Biochemist: The target is a 4'-phosphopantetheinyl transferase from Actinomycetes.

Its sequence is: MVTTAHPGLFSGLLPNSVVVAESSDDEGARPLWPEEAAVIDRAVEKRRREFATVRSLARGCLGRLGVAPAPILPDADRAPRWPAGIVGSMTHCDGMRAAAVARVGSVVGIGIDAEPDQPLPDGLLDFVSVPLERGPLAALAVRRPDVSWDRLLFSAKESVFKTWFPVTRRWLDFSDCAVEFDPNRGTFLATLLVPDGDAMQTMSGRWASSSVAGRALLGTAITVS

The starting design, a 63-residue minibinder, is: MSEAKKLTRKMRSILADSPSTDEAIRELYLESKTNPPLKALLVELGSRYPKEVKKVVEAVEAE

Predicted complex (target, then binder):
């Protein structure tokens, strides 16, 4: 079981009502339920290990909320199925597995994402960003070159989708959203560029850049109330 | 559906939800030969699963 003995990547990014756990490796992962194993059976070994670790962390978080362990299976739209009255999000990258869960109440949606602090492959930024983001992003890269801002933009938009989709059941493309970062406060604001954004037309998030077990990592988190 | 929307759906499928099977990697590799945005996605997948992507690419090239 991964604890918060060191400040974690997501430390301070989520409200106190959200239970968070993270791990830098797969060493403590508990075995999957047979139903979970069947979902991931044909995946490459590394993906199976990531999948198992993240679910082990998620079940640990649920236990801290008093929720009995059970399989966490994808729904028809491939989003994780949480127990009734629970919202959550799971993420992984090299050197990071994390889960965040909360009882529905003041929080009705959660999205988290972990990424290596390294640039996106050449050409991918054009698909992740909209034109209005590109000038500000370039300026941030000059001001703070220690952060891969293109990767952080991708991470922020993944957190937006993970928060948005379970609540709305509506698809959201990268080009449907514009993100603005505050490099000093560790925050970002996501604004939807599509009609009918309603209560989620803007979403506020937090981001972090941290060294975890010798790896430079980026994290983003959004909660919706 | 535009090519940008197809890429977004593929990125989310592969990076967030996909089981990352040998068959999925093979399909992406073959499609990437004629689709530059998918080549960028393959590079990202290879960063995440370097041994697995290498294995599949070598197997396809040996055919």
């Amino acid at each position: 079981m991964v604890t918060t003995a060191h400040p974690g990547l997501f430390s301070g990014l989520l409200p106190n009502s959200v239970v968070v756990a993270e791990s830098s490796d797969d060493e403590g992962a508990r075995p999957l339920w047979p139903e979970e194993a069947a979902v991931i059976d044909r995946a490459v070994e590394k993906r199976r290990r990531e999948f198992a670790t993240v679910r082990s962390l998620a079940r640990g978080c649920l236990g801290r909320l008093g929720v009995a362990p059970a399989p966490i299976l994808p729904d028809a739209d491939r989003a994780p199925r949480w127990p009734a009255g629970i919202v959550g999000s799971m993420t992984h990258c090299d050197g990071m597995r994390a889960a965040a869960v909360a009882r529905v109440g003041s929080v009705v949606g959660i999205g988290i994402d972990a990424e290596p602090d390294q640039p996106l492959p050449d050409g991918l930024l054009d698909f992740v960003s909209v034109p209005l983001e590109r000038g500000p992003l370039a300026a941030l890269a000059v001001r703070r070159p220690d952060v891969s801002w293109d990767r952080l933009l991708f991470s922020a938009k993944e957190s937006v989708f993970k928060t948005w989709f379970p609540v709305t059941r509506r698809w959201l493309d990268f080009s449907d959203c514009a993100v603005e970062f505050d490099p000093n406060r560790g925050t970002f604001l996501a604004t939807l560029l599509v009609p009918d954004g309603d209560a989620m037309q803007t979403m506020s998030g937090r981001w972090a850049s941290s060294s975890v077990a010798g790896r430079a990592l980026l994290g983003t988190a959004i909660t919706v109330s | 559906m535009s090519e940008a929307k197809k890429l977004t759906r593929k990125m989310r499928s592969i990076l967030a939800d996909s089981p990352s099977t040998d068959e999925a990697i093979r399909e992406l590799y073959l499609e990437s030969k004629t689709n530059p945005p998918l080549k960028a996605l393959l590079v990202e997948l290879g960063s995440r699963y370097p041994k697995e992507v290498k294995k599949v690419v070598e197997a396809v090239e040996a055919e």

What is the site like?

Structural biologist: It spans helices, strands and loops, mixing hydrophobic target residues such as L124, F127, W171 and F174 with charged ones such as R47, E115 and E158. Every structure and binding outcome here is a computed prediction, with no laboratory measurement behind it.

Biochemist: With the starting design as the current lead, what does R9L do in helix 1?

Structural biologist: Predicted affinity is about the same, so the mutation is not kept. Leucine rests against target W171 as arginine does, while binder R12 loses contact with target W171 and F174.

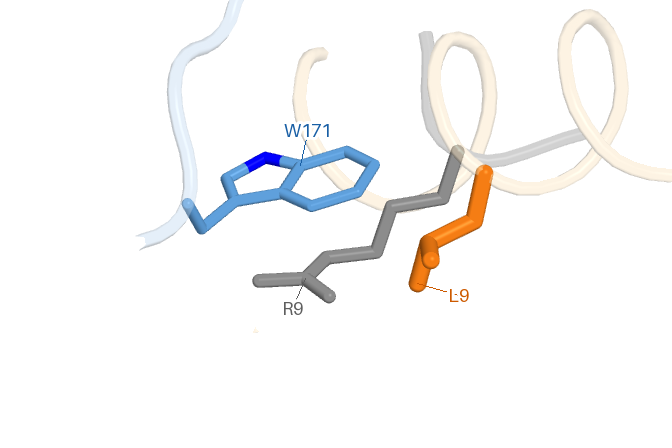
R9L beside target W171, with the old side chain gray, the new one orange and the target blue. In every panel, a dashed line is a polar contact in that particular model; the text counts only contacts that most of the models share.

Biochemist: And L7G, in the same helix?

Structural biologist: It underperforms badly in silico, with no reliable placement on the target. Glycine removes the side chain that lies against target F127, and its flexibility may also weaken the helix.

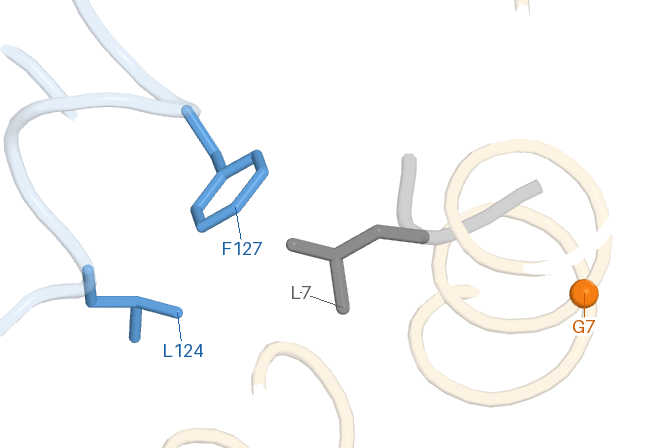
L7G laid onto the earlier design's pose, with target L124 and F127.

Biochemist: What about D17T in a loop, with R48E in helix 3?

Structural biologist: That design comes out far behind in the prediction, and its binding mode is uncertain. In the current lead, binder D17 and R48 form salt bridges with target R78 and E115, respectively. Threonine drops one charge and glutamate reverses the other, so either could be responsible.

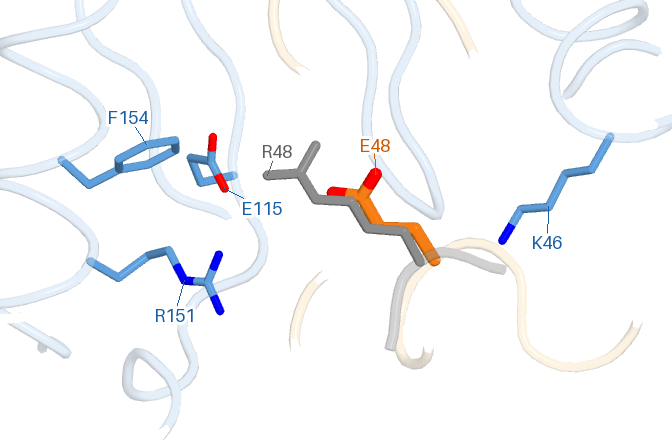
R48E overlaid on the earlier pose, with target K46, E115, R151 and F154.

Biochemist: How does M11Q in helix 1 fare?

Structural biologist: Predicted affinity is far lower, and no convincing complex emerges. Binder M11 sits against target F174, and a polar amide probably suits that aromatic surface poorly.

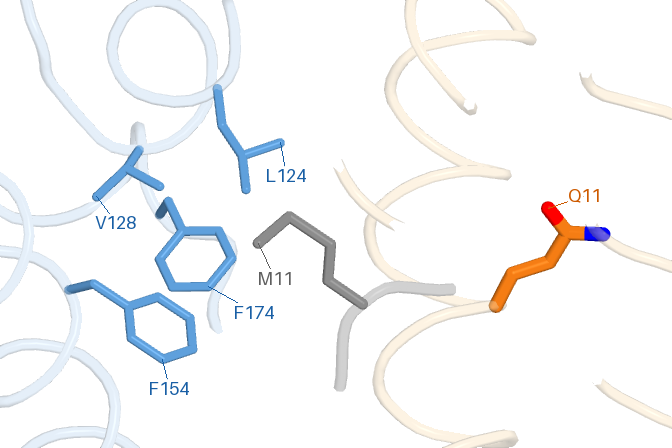
M11Q overlaid on the earlier pose, with target L124, V128, F154 and F174.

Biochemist: Back at binder position 9, what about R9E?

Structural biologist: It ties with the current lead in silico and is set aside. Glutamate still touches target W171, though binder R12 loses target F174. With positive, neutral and negative side chains faring alike, charge seems unimportant here.

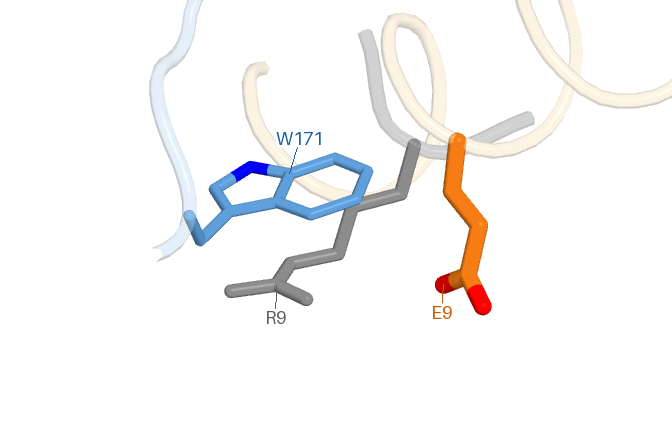
R9E beside target W171.

Biochemist: What happens with T8Y in helix 1 and E23D in helix 2?

Structural biologist: The pair underperforms by a wide margin in silico, leaving no trustworthy pose. Binder T8 fits against target D173 and F174, where tyrosine may be too bulky. Binder E23 forms a salt bridge with target R42, which the shorter aspartate might not reach. The two effects cannot be separated.

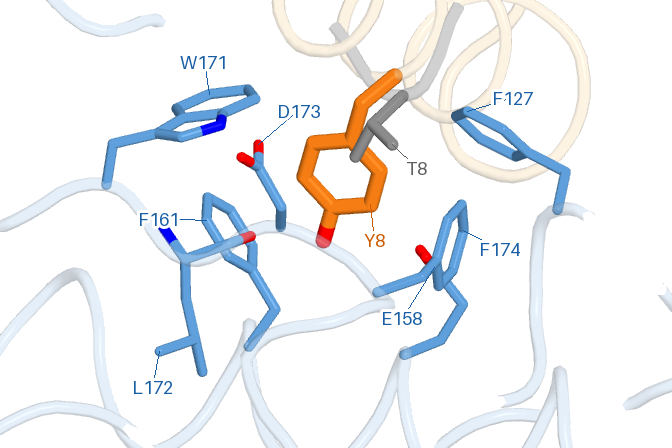
T8Y with target F127, E158, F161, W171 and F174.

Biochemist: And R12H in helix 1, with E52F in helix 4?

Structural biologist: This design falls far behind in the prediction and cannot be placed with confidence. Binder R12 pairs with target E158, hydrogen bonds to the L172 backbone and lies against F161, W171 and F174. Histidine, shorter and mostly neutral, probably cannot do all that. Binder E52 touches target V44, so phenylalanine there may also contribute.

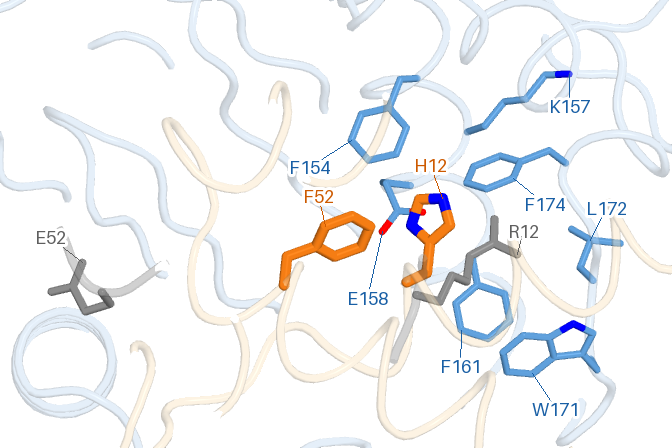
The R12H, E52F design overlaid on the earlier pose, with target E158, F161, W171, L172 and F174.

Biochemist: What do K5E in helix 1 and A16G in the following loop do?

Structural biologist: Together they outperform the starting design in silico and become the current lead. Binder position 5 trades a salt bridge with target D173 for packing against W171. Where alanine only grazes target E158, glycine makes a backbone hydrogen bond to target R47, perhaps because it frees the loop to bend. Binder T8 gains a hydrogen bond to target D173, while binder R12 and L15 lose some packing. Neither mutation can take sole credit.

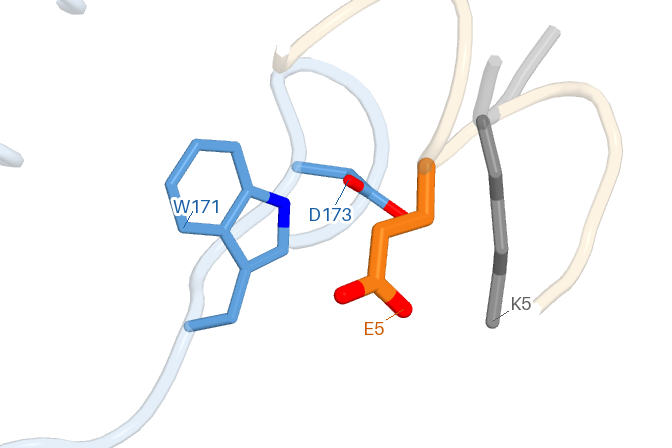
K5E with target W171 and D173.

Biochemist: On that background, what about L7I with P37I in helix 3?

Structural biologist: Predicted affinity is higher, and both are carried forward. Binder I7 keeps leucine's contact with target F127, and binder I37 now joins it on that ring, whereas proline only brushes target L124. Fuller hydrophobic coverage may explain the pair's gain, even though binder T8 loses its contacts with target D173.

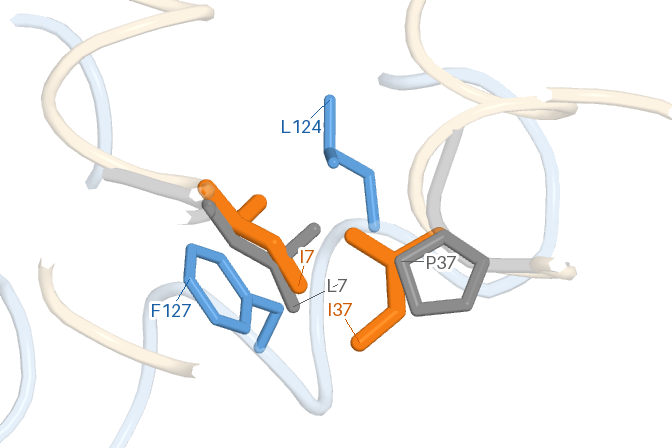
L7I and P37I with target L124 and F127.

Biochemist: How about R12Y together with E44Y in helix 3?

Structural biologist: Predicted affinity is much lower. Binder Y12 still lies among the target's aromatic rings but lacks the salt bridge to E158 and the hydrogen bond to L172. Binder Y44 adds packing and a hydrogen bond to target E115 but gives up a salt bridge with target R151. The new contacts apparently cannot replace the charge pairs.

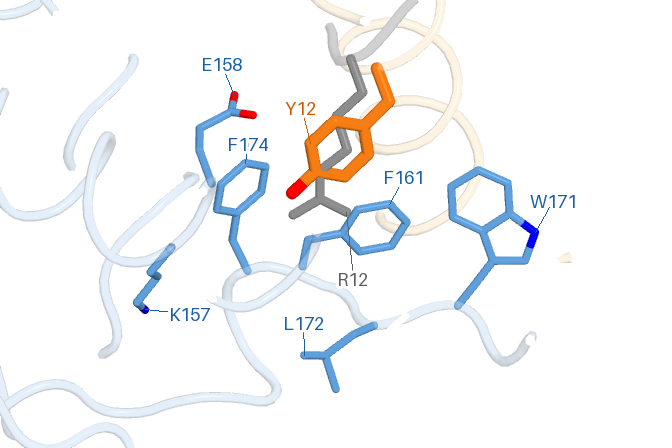
R12Y with target E158, F161, W171, L172 and F174.

Biochemist: And I7S with D17E?

Structural biologist: That design underperforms the current lead in silico. Serine still touches target F127 but offers less hydrophobic surface, a plausible cause, though not an isolated one. Binder D17 by now scarcely reaches target R78, and glutamate there makes a backbone hydrogen bond to target R47.

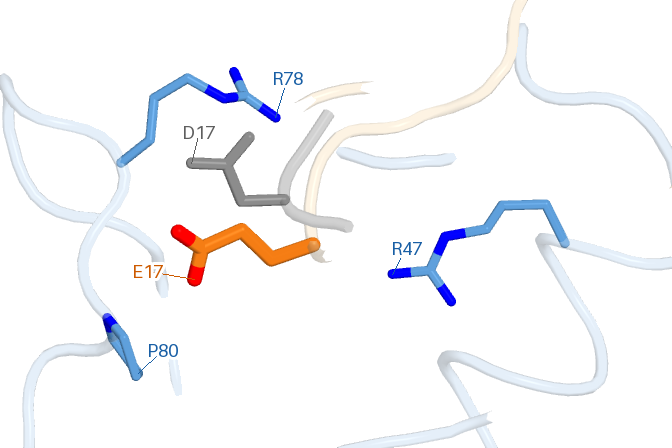
D17E with target R47, R78 and P80.

Biochemist: What about D17A with V43M in helix 3?

Structural biologist: They come out level in the prediction, so neither is kept. Alanine skims target R78 as aspartate does, and methionine takes over valine's contact with target P121.

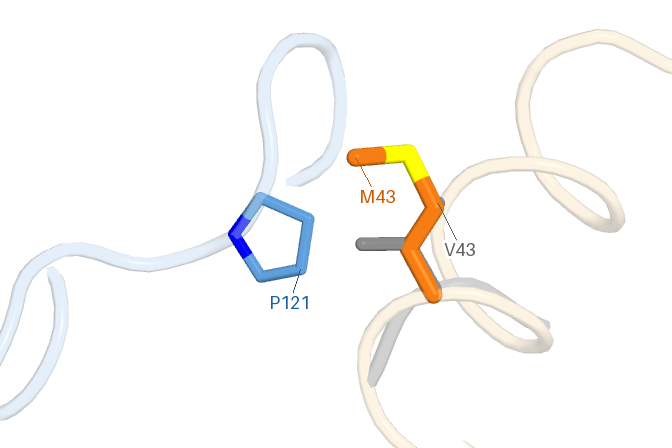
V43M beside target P121.

Biochemist: What does A4R do in helix 1?

Structural biologist: Predicted affinity hardly moves, and the current lead stands. Alanine makes only glancing contact, while arginine forms a salt bridge with target D173 and hydrogen bonds to target S175 and the F127 backbone. The contacts do not explain the lack of gain.

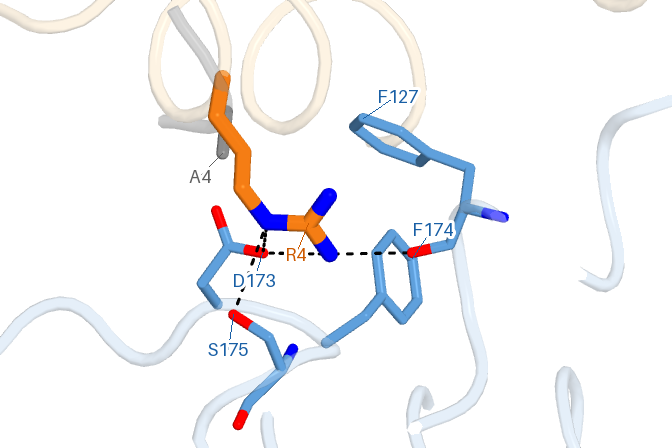
A4R with target F127, D173, F174 and S175.

Biochemist: And S20L, in the loop after helix 1?

Structural biologist: It comes out ahead in the prediction and becomes the current lead. Leucine keeps serine's backbone hydrogen bond with target V44 and its contact with target R47, and adds packing against V44. Nearby, the backbones of binder I14 and G16 gain hydrogen bonds to target R47 and H92, respectively. The larger hydrophobic side chain may help seat the loop.

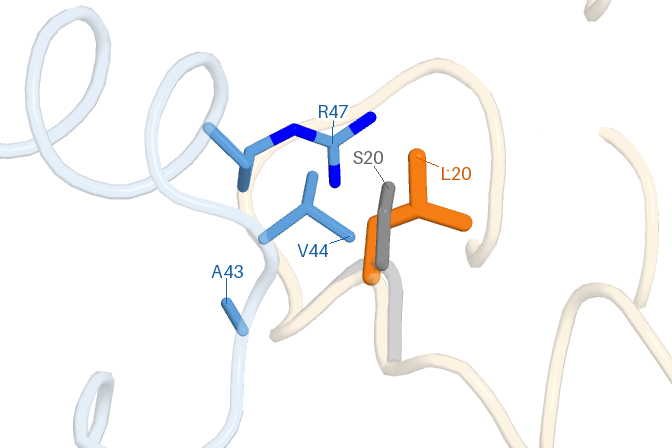
S20L with target A43, V44 and R47.

Biochemist: What about A40L in helix 3?

Structural biologist: It performs about equally in silico and is left out. Leucine extends alanine's contact with target L124 to P121 and G123, but binder M11 loses its own contact with L124, which may offset the gain.

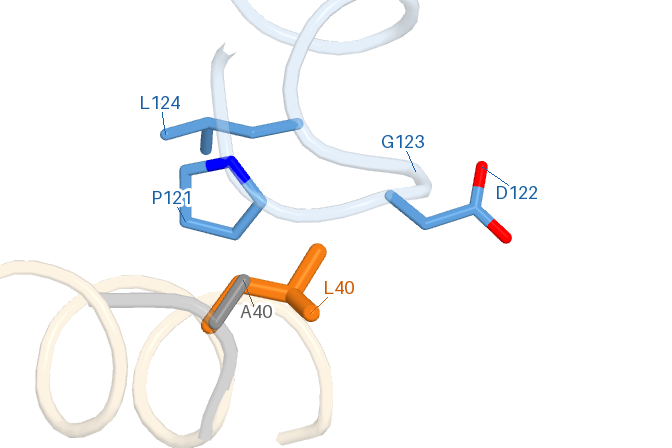
A40L with target P121, D122, G123 and L124.

Biochemist: Which design ranks highest overall?

Structural biologist: The one carrying K5E, L7I, A16G, S20L and P37I. It far outperforms the starting design in silico, with a confidently predicted interface.

Its sequence is: MSEAEKITRKMRSILGDSPLTDEAIRELYLESKTNPILKALLVELGSRYPKEVKKVVEAVEAE

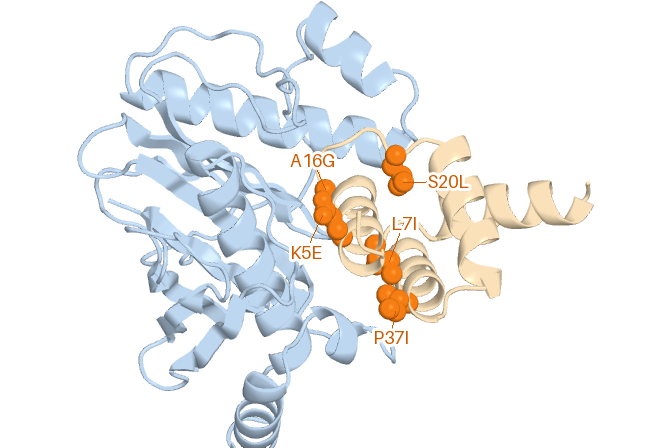
The whole final complex, with the target pale blue, the binder pale orange and side chains that differ from the start as orange spheres.

Biochemist: So what does this target want from a binder?

Structural biologist: The predictions favor hydrophobic side chains at binder positions 7, 11 and 37, covering the target patch of L124, F127, F154 and F174. In the binder's loop, they favor leucine at 20 against target V44, and backbone hydrogen bonds to target R47 and H92, possibly helped by glycine at 16. They also favor keeping binder R12, E44 and R48 opposite target E158, R151 and E115, respectively, and a small residue at binder position 8, although that evidence comes from paired mutations.

They disfavor glycine at binder position 7 and glutamine at 11, and probably serine at 7, aromatic replacements for R12 and charge reversal at 48. Binder position 9 is tolerant, and larger side chains at 4 or 40 add contacts without raising predicted affinity.